An isoleucine near the end of a helix stands out at this site on the bacterial ATP synthase delta subunit, offering a binder both a hydrophobic side chain and an accessible backbone. Around it lie small residues, valines and scattered charges, which a 67-residue minibinder covers with two helices. Every structure and every effect on binding described here comes from computation rather than measurement.

Target sequence: MANLRAAQRYAKALLDLSQENKNSHAIATDVKKVAATLKASRELRSILRSPVVKPSVKRKSLKAIFKDVDKSVSSLFDILIDNGRIAILDKVAQSFMQQYNRVNNIKVAKVTTAEALTPEMEEKLLSKVKDLTGSKVTMEKRVDPEILGGFVLRIDDTQYDASVAGKLYKLRKQFTENAEIKL

Starting binder: SSPMSRVLKKYIPRLIKNAARMLRDYKKSGGKIDKEEFLYIKTLILRAVKVLMEAVKEDEEEEAAAQ

Computed backbone of the complex, before any changes:
């Protein structure tokens, strides 16, 4: 899709510049803040996507919101606005993080829990994931009470389901198969 | 009023409600989420509200001057 390819090109340009400037970690921290803020506010995303909101207002808003980011990130806002592409800023941020993590061999562990992790449980889980993968790991956390308890962990294409809902599903499946053996 | 001002007047109250909703979500977490990170994002949303309210004011002044 044109928007996905455009987002990848803008993200690659920012990554290349950050590597040339030897500040890619600082840029990644800034891009995470942009992604988190846009994820937290559908309304802000809608304003950026609106064709009737003046480009100058979008620019002023982003610069006020993200006044502490590196000049490269602030310039990305300008370039996207000038090219009529600011609506894809969230996709650019996502693509940057994916490319940054790949270059730095950082695995993303997506953790779903029934309740928010305590700091102690988060540290233990992160340590276990680092032992299992042998890689640097960053954690994306999600709370979903429908798993009933425990956790679901996804790293790349591998999923570890240690939830209560998953255990009950496996137990029910085993019971159903055994019941079919007789008569 | 202009199309821009109508859109902004629609979304500004929603941004304020977004900040209030974030506080309720933090309380539901039992206070285990990093309070400073959560309040920082709320602060960023309120910065957006300030800029957008100024943009509406400026747009309305431009309309008045054009009459």
């Amino acid at each position: 899709m044109a928007n996905l390819r455009a987002a990848q090109r803008y993200a690659k340009a920012l990554l290349d510049l950050s590597q040339e400037n030897k500040n890619s970690h600082a840029i990644a921290t800034d891009v995470k803040k942009v992604a988190a803020t846009l994820k937290a506010s559908r309304e802000l995303r809608s304003i950026l996507r609106s064709p009737v909101v003046k480009p100058s207002v979008k620019r002023k808003s982003l610069k006020a919101i993200f006044k502490d980011v590196d000049k490269s990130v602030s310039s990305l806002f300008d370039i996207l606005i000038d090219n009529g592409r600011i609506a894809i800023l969230d996709k650019v941020a996502q693509s940057f993080m994916q490319q940054y993590n790949r270059v730095n061999n950082i695995k993303v562990a997506k953790v779903t829990t029934a309740e928010a992790l305590t700091p102690e449980m988060e540290e233990k889980l992160l340590s276990k994931v680092k032992d299992l993968t042998g890689s640097k790991v960053t954690m994306e956390k999600r709370v979903d009470p429908e798993i009933l308890g425990g956790f679901v962990l996804r790293i790349d294409d591998t999923q570890y389901d240690a939830s209560v809902a998953g255990k009950l599903y496996k137990l029910r499946k085993q019971f159903t198969e055994n019941a079919e053996i007789k008569l | 009023s202009s199309p821009m001002s109508r859109v902004l007047k629609k979304y500004i109250p929603r941004l304020i409600k977004n900040a209030a909703r974030m506080l309720r979500d933090y309380k539901k977490s039992g206070g285990k989420i990093d309070k400073e990170e959560f309040l920082y994002i709320k602060t960023l949303i309120l910065r957006a509200v300030k800029v957008l309210m100024e943009a509406v004011k400026e747009d309305e002044e431009e309309e008045a001057a054009a009459q």

At the outset, the binder's first helix rests M4 and V7 on target V52, and Y11 and L15 around target E43, while N18 hydrogen bonds to target S41 and the backbone of A40. The second helix brings L44, R47 and A48 against that isoleucine, I65, and ends with acidic residues that pair with target K54 and K60.

The first step, Y11F+E58K, is predicted to bind worse than the starting design. Y11 lies against target E43, S46 and I47, and E58 forms a salt bridge with target K60. The swaps remove a hydroxyl from partly polar surroundings and set a lysine opposite a lysine. Either could hurt, but the variant has no reliably modelled position in which to check.

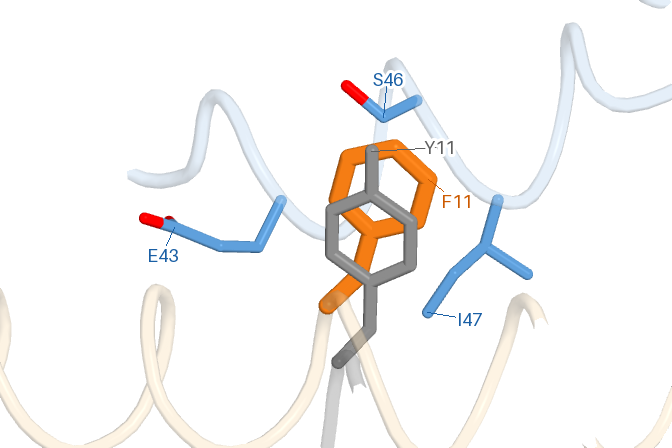
Y11F laid onto the earlier design's pose beside target E43, S46 and I47, with the old side chain gray, the new one orange and target residues blue. In every panel, a dashed line is a polar contact in that particular model; a bond that most other predictions lack is treated as absent in the text.

V7Q+L15R is also predicted to be damaging. V7 touches target V52, and L15 sits on target E43 and L44. Both swaps put longer, polar side chains into hydrophobic contacts, a plausible cost even with E43 available to an arginine. The model cannot place this variant with confidence, and the effects of the two swaps cannot be separated.

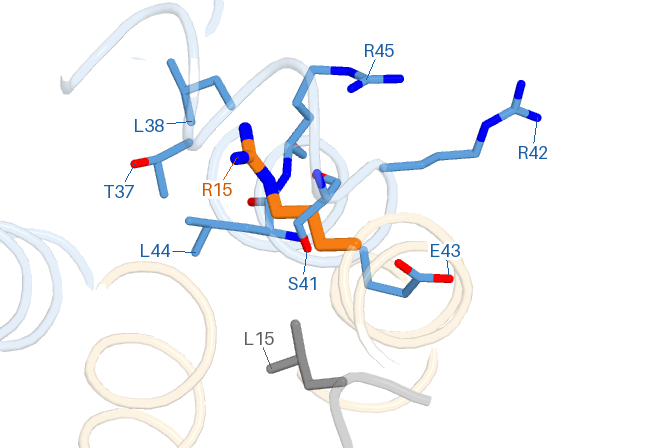
L15R laid onto the earlier design's pose, with target residues including S41, E43 and L44.

With K32G, the design is predicted to bind better, and it becomes the current lead. Position 32 is in the loop between the binder's helices and has no stable contact with the target as either lysine or glycine. Contacts therefore do not explain the gain, though glycine may ease the turn.

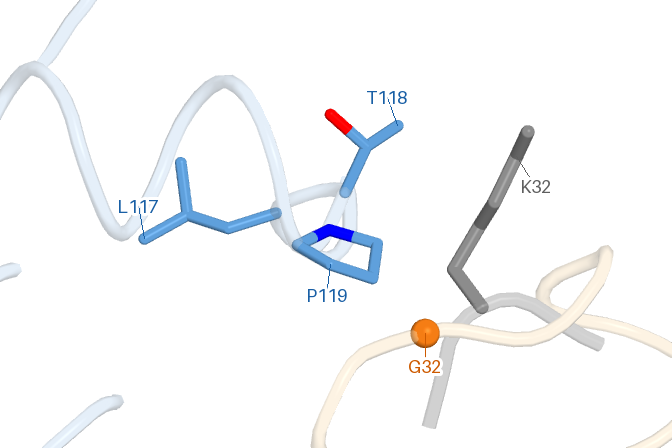
K32G, shown with target L117, T118 and P119.

L44R is predicted to be strongly advantageous and is carried forward. The leucine in the binder's second helix lies against target T37, I65 and F66. Arginine keeps the contact with I65 and F66, and adds a hydrogen bond to the I65 backbone and a salt bridge with target D68. Elsewhere, binder I41 gains contact with target T37 and A40, while binder L52 leaves target I47. Arginine probably suits this spot because its long stem can cover the hydrophobic residues while its charged tip reaches the polar groups beyond.

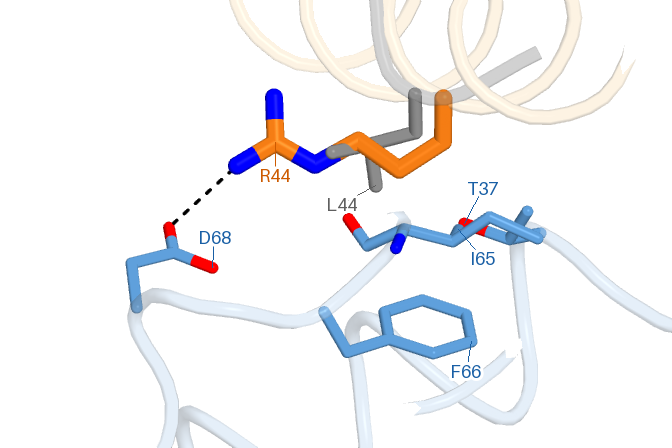
L44R among target T37, I65, F66 and D68.

Reversing that charge with R44E gives a design predicted to bind much worse than the current lead. No dependable pose emerges. Glutamate cannot donate arginine's hydrogen bond to the I65 backbone and would bring a negative charge toward target D68, which likely explains the loss.

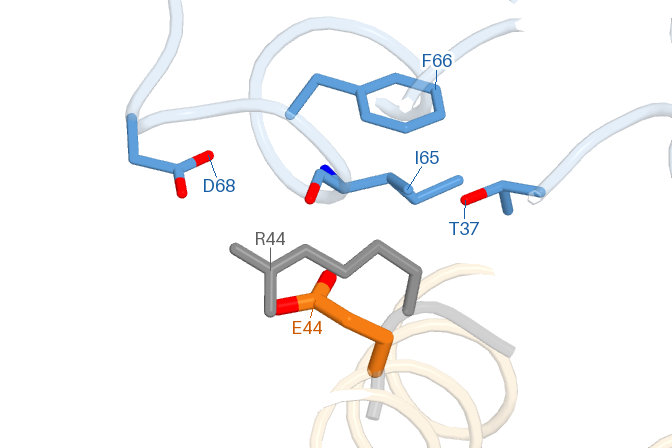
R44E laid onto the earlier design's pose, near target T37, I65, F66 and D68.

The next step, E58D, is predicted to bind worse. Aspartate keeps the charge but is one carbon shorter, and the salt bridge with target K60 fades to a marginal touch. Binder L52 regains target I47, without rescuing the result. Shorter reach may contribute, as may aspartate's poorer fit in a helix.

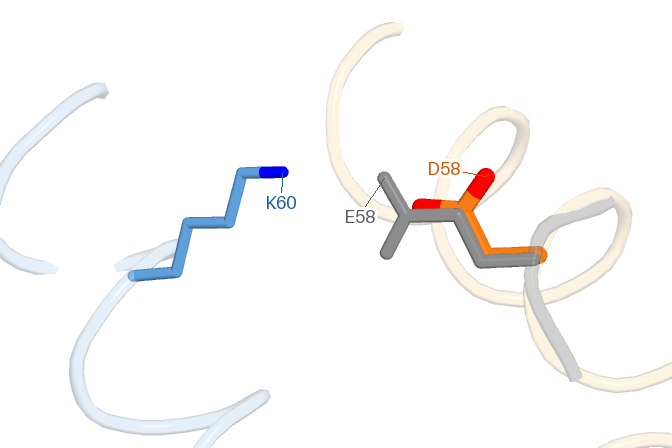
E58D opposite target K60.

R47A is predicted to be tolerated, with no clear change, so the current lead keeps its arginine. R47 hydrogen bonds to the backbone of target I65 and leans on I65 and K67, whereas alanine only grazes target A64. The salt bridge from binder R44 to target D68 also disappears. Relief of the repulsion between R47 and K67 may offset these losses, and the result suggests that the D68 bridge is not the whole of R44's value.

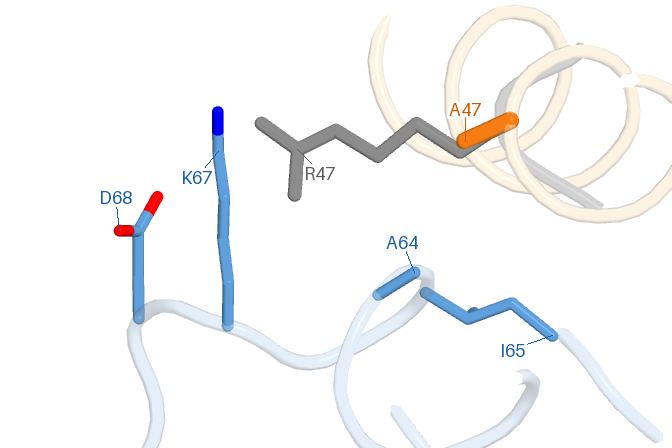
R47A beside target A64, I65, K67 and D68.

Predicted binding is about the same for P3A+M4Q, which is not kept. At the start of the binder's first helix, P3 contacts target V52, and M4 spreads over V52, V53, K54 and V57. Alanine scarcely reaches V52, while glutamine retains V53 and K54 and hydrogen bonds to the K54 backbone. Binder L8 picks up target V53, and binder E62 loses its salt bridge with target K54. This end of the interface seems able to trade some hydrophobic contact for polar contact.

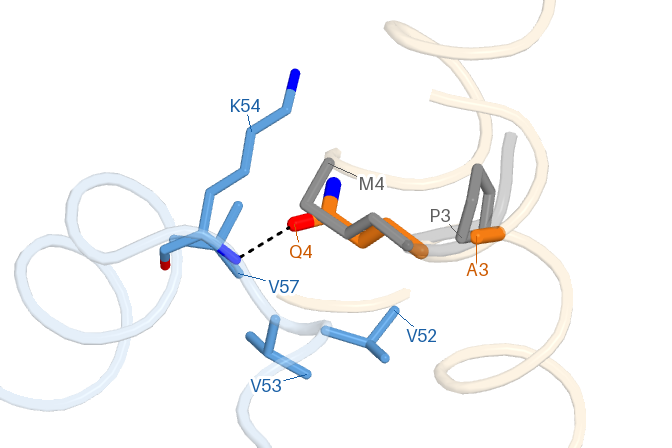
P3A+M4Q, shown with target V52, V53, K54 and V57.

G31N is predicted to be severely damaging. The binder's loop glycine only brushes target A116, and asparagine makes no lasting contact. Further off, binder N18 loses its packing against target S41 and R47 its packing against target K67, while L52 regains target I47. The small local change hardly explains so large an effect. Perhaps the turn needs glycine's backbone freedom to set the helices in place.

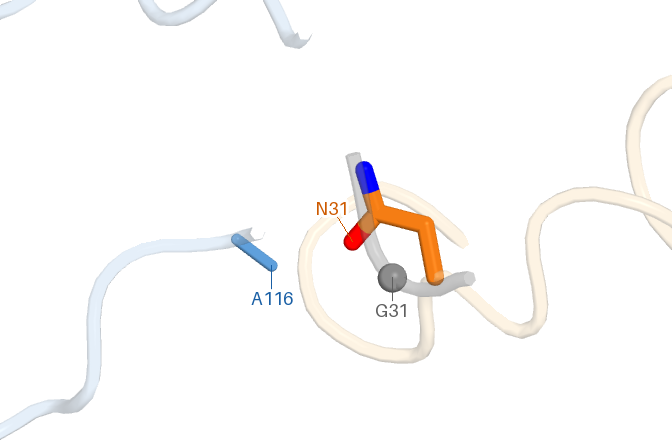
G31N near target A116.

The pair R21Q+I41N is predicted to bind far worse. Binder R21 has only a slight contact with target E43, but I41 covers target A36, T37 and A40, and neither replacement holds on to the target. Binder N18 also loses its hydrogen bond and packing with target S41, and L15 leaves target L44, although L52 returns to I47. A polar asparagine on this small, mostly nonpolar patch is the likelier cause, but neither swap is tested alone.

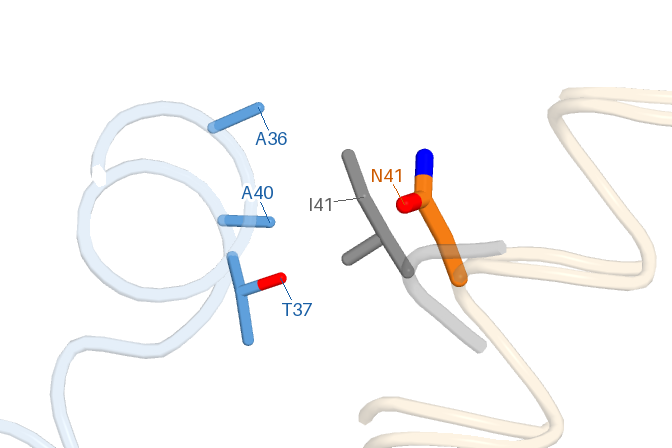
I41N facing target A36, T37 and A40.

For P3R+R44E, the prediction is again much worse binding, with no trustworthy pose. The proline that touches target V52 is replaced, along with the arginine that engages target I65, F66 and D68. R44E alone already brings a large loss, so little can be learned here about P3R.

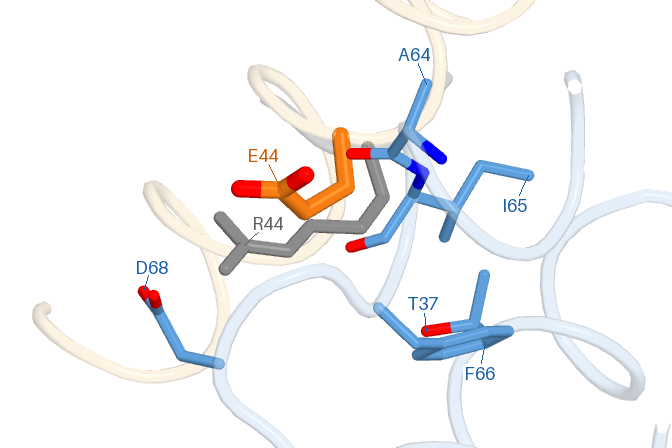
R44E with target T37, A64, I65, F66 and D68.

V51A+E54K is predicted to be advantageous, and both swaps join the current lead. In the binder's second helix, V51 contacts target K60 and S61, while alanine keeps only S61. Binder position 54 makes no stable target contact with either charge. Binder P3 also leaves target V52, and E58 loses its salt bridge with target K60, so that bridge appears dispensable here. The contacts do not account for the gain. Alanine may let the helix sit more comfortably, or lysine may alter the binder's charge balance, but neither can be credited separately.

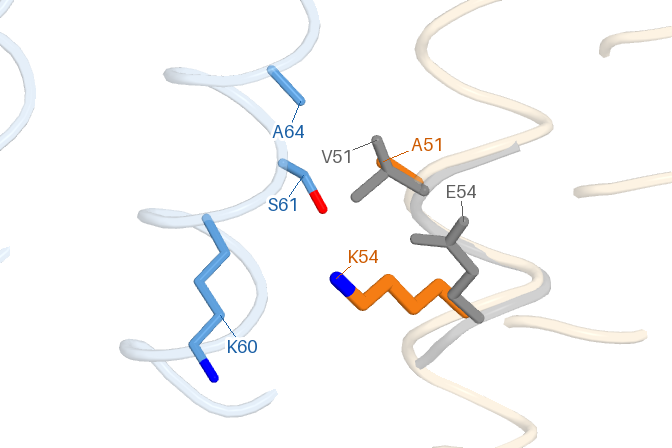
V51A+E54K, shown with target K60, S61 and A64.

E37Q leaves predicted binding essentially unchanged and is set aside. Glutamate and glutamine alike make only glancing contact with target A36, so the charge at this peripheral binder position seems to matter little.

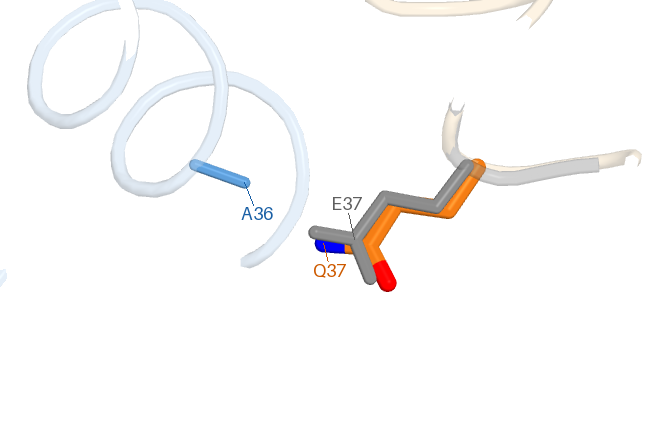
E37Q next to target A36.

With I45V, the design is predicted to bind much worse. Binder I45 rests on target S41, and valine, one carbon smaller, no longer makes steady contact. The size of the loss suggests a close fit that needs isoleucine's reach, though packing within the binder could also be involved.

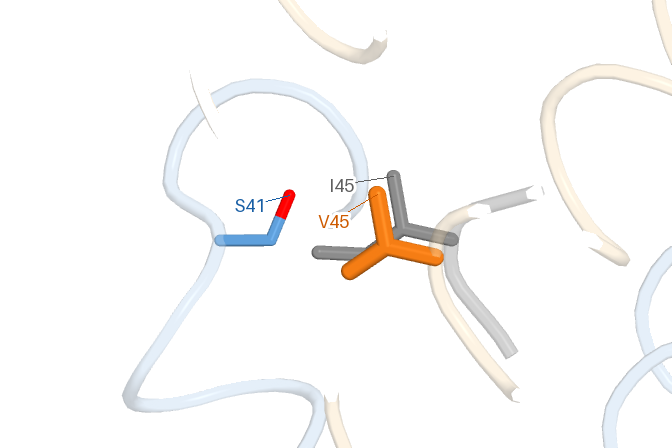
I45V opposite target S41.

D59N is predicted to be highly damaging. Binder D59 forms a salt bridge with target K54, and asparagine keeps roughly the shape without the charge. The variant cannot be placed reliably, but the near match in size points to the charge as the important feature.

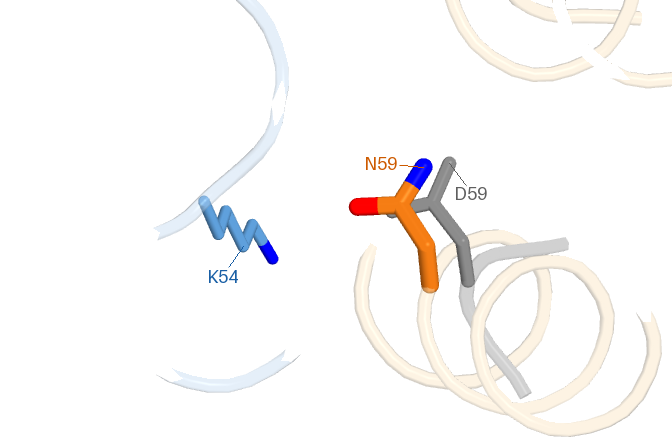
D59N laid onto the earlier design's pose beside target K54.

Y11F+K50E is likewise predicted to bind far worse, and its pose is uncertain. Binder Y11 lies on target E43, S46 and I47, whereas binder K50 has no regular target contact. Both variants containing Y11F lose ground, which casts suspicion on the missing hydroxyl. Each also carries a charge reversal, however, so the case remains open.

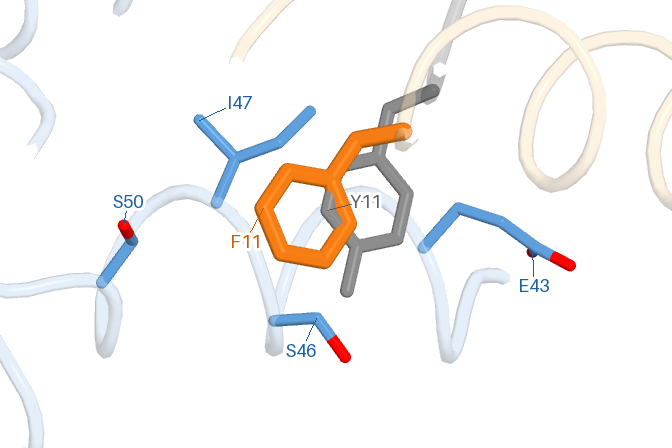
Y11F laid onto the earlier design's pose, with target E43, S46, I47 and S50.

The best design overall is K32G+L44R+V51A+E54K. It is predicted to bind far better than the start, with a confidently modelled interface.

Final binder: SSPMSRVLKKYIPRLIKNAARMLRDYKKSGGGIDKEEFLYIKTRILRAVKALMKAVKEDEEEEAAAQ

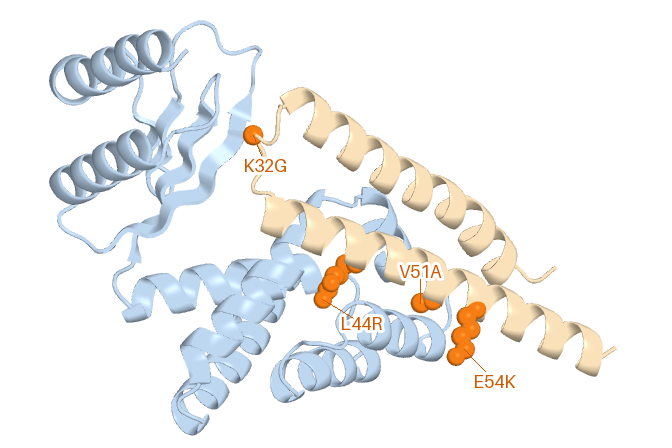
The final complex, with the target pale blue, the binder pale orange and side chains that differ from the start as orange spheres.

For this target, the predictions favor arginine at binder position 44, covering target I65 and F66 and reaching the I65 backbone and D68. They favor isoleucine at 45 against target S41 and a negative charge at 59 facing target K54. Glycine is preferred at 31 and 32 in the binder's loop. Evidence from paired swaps, and so less certain, supports hydrophobic residues at 7, 15 and 41, tyrosine at 11, and alanine at 51 together with lysine at 54. N18 is untested, but its hydrogen bonds to target A40 and S41 persist in the final model. Positions 3, 4, 37 and 47 appear to allow some variation. The predictions argue most strongly against an acid at 44, a shorter side chain at 45, loss of the charge at 59 and asparagine at 31, and less strongly against aspartate at 58.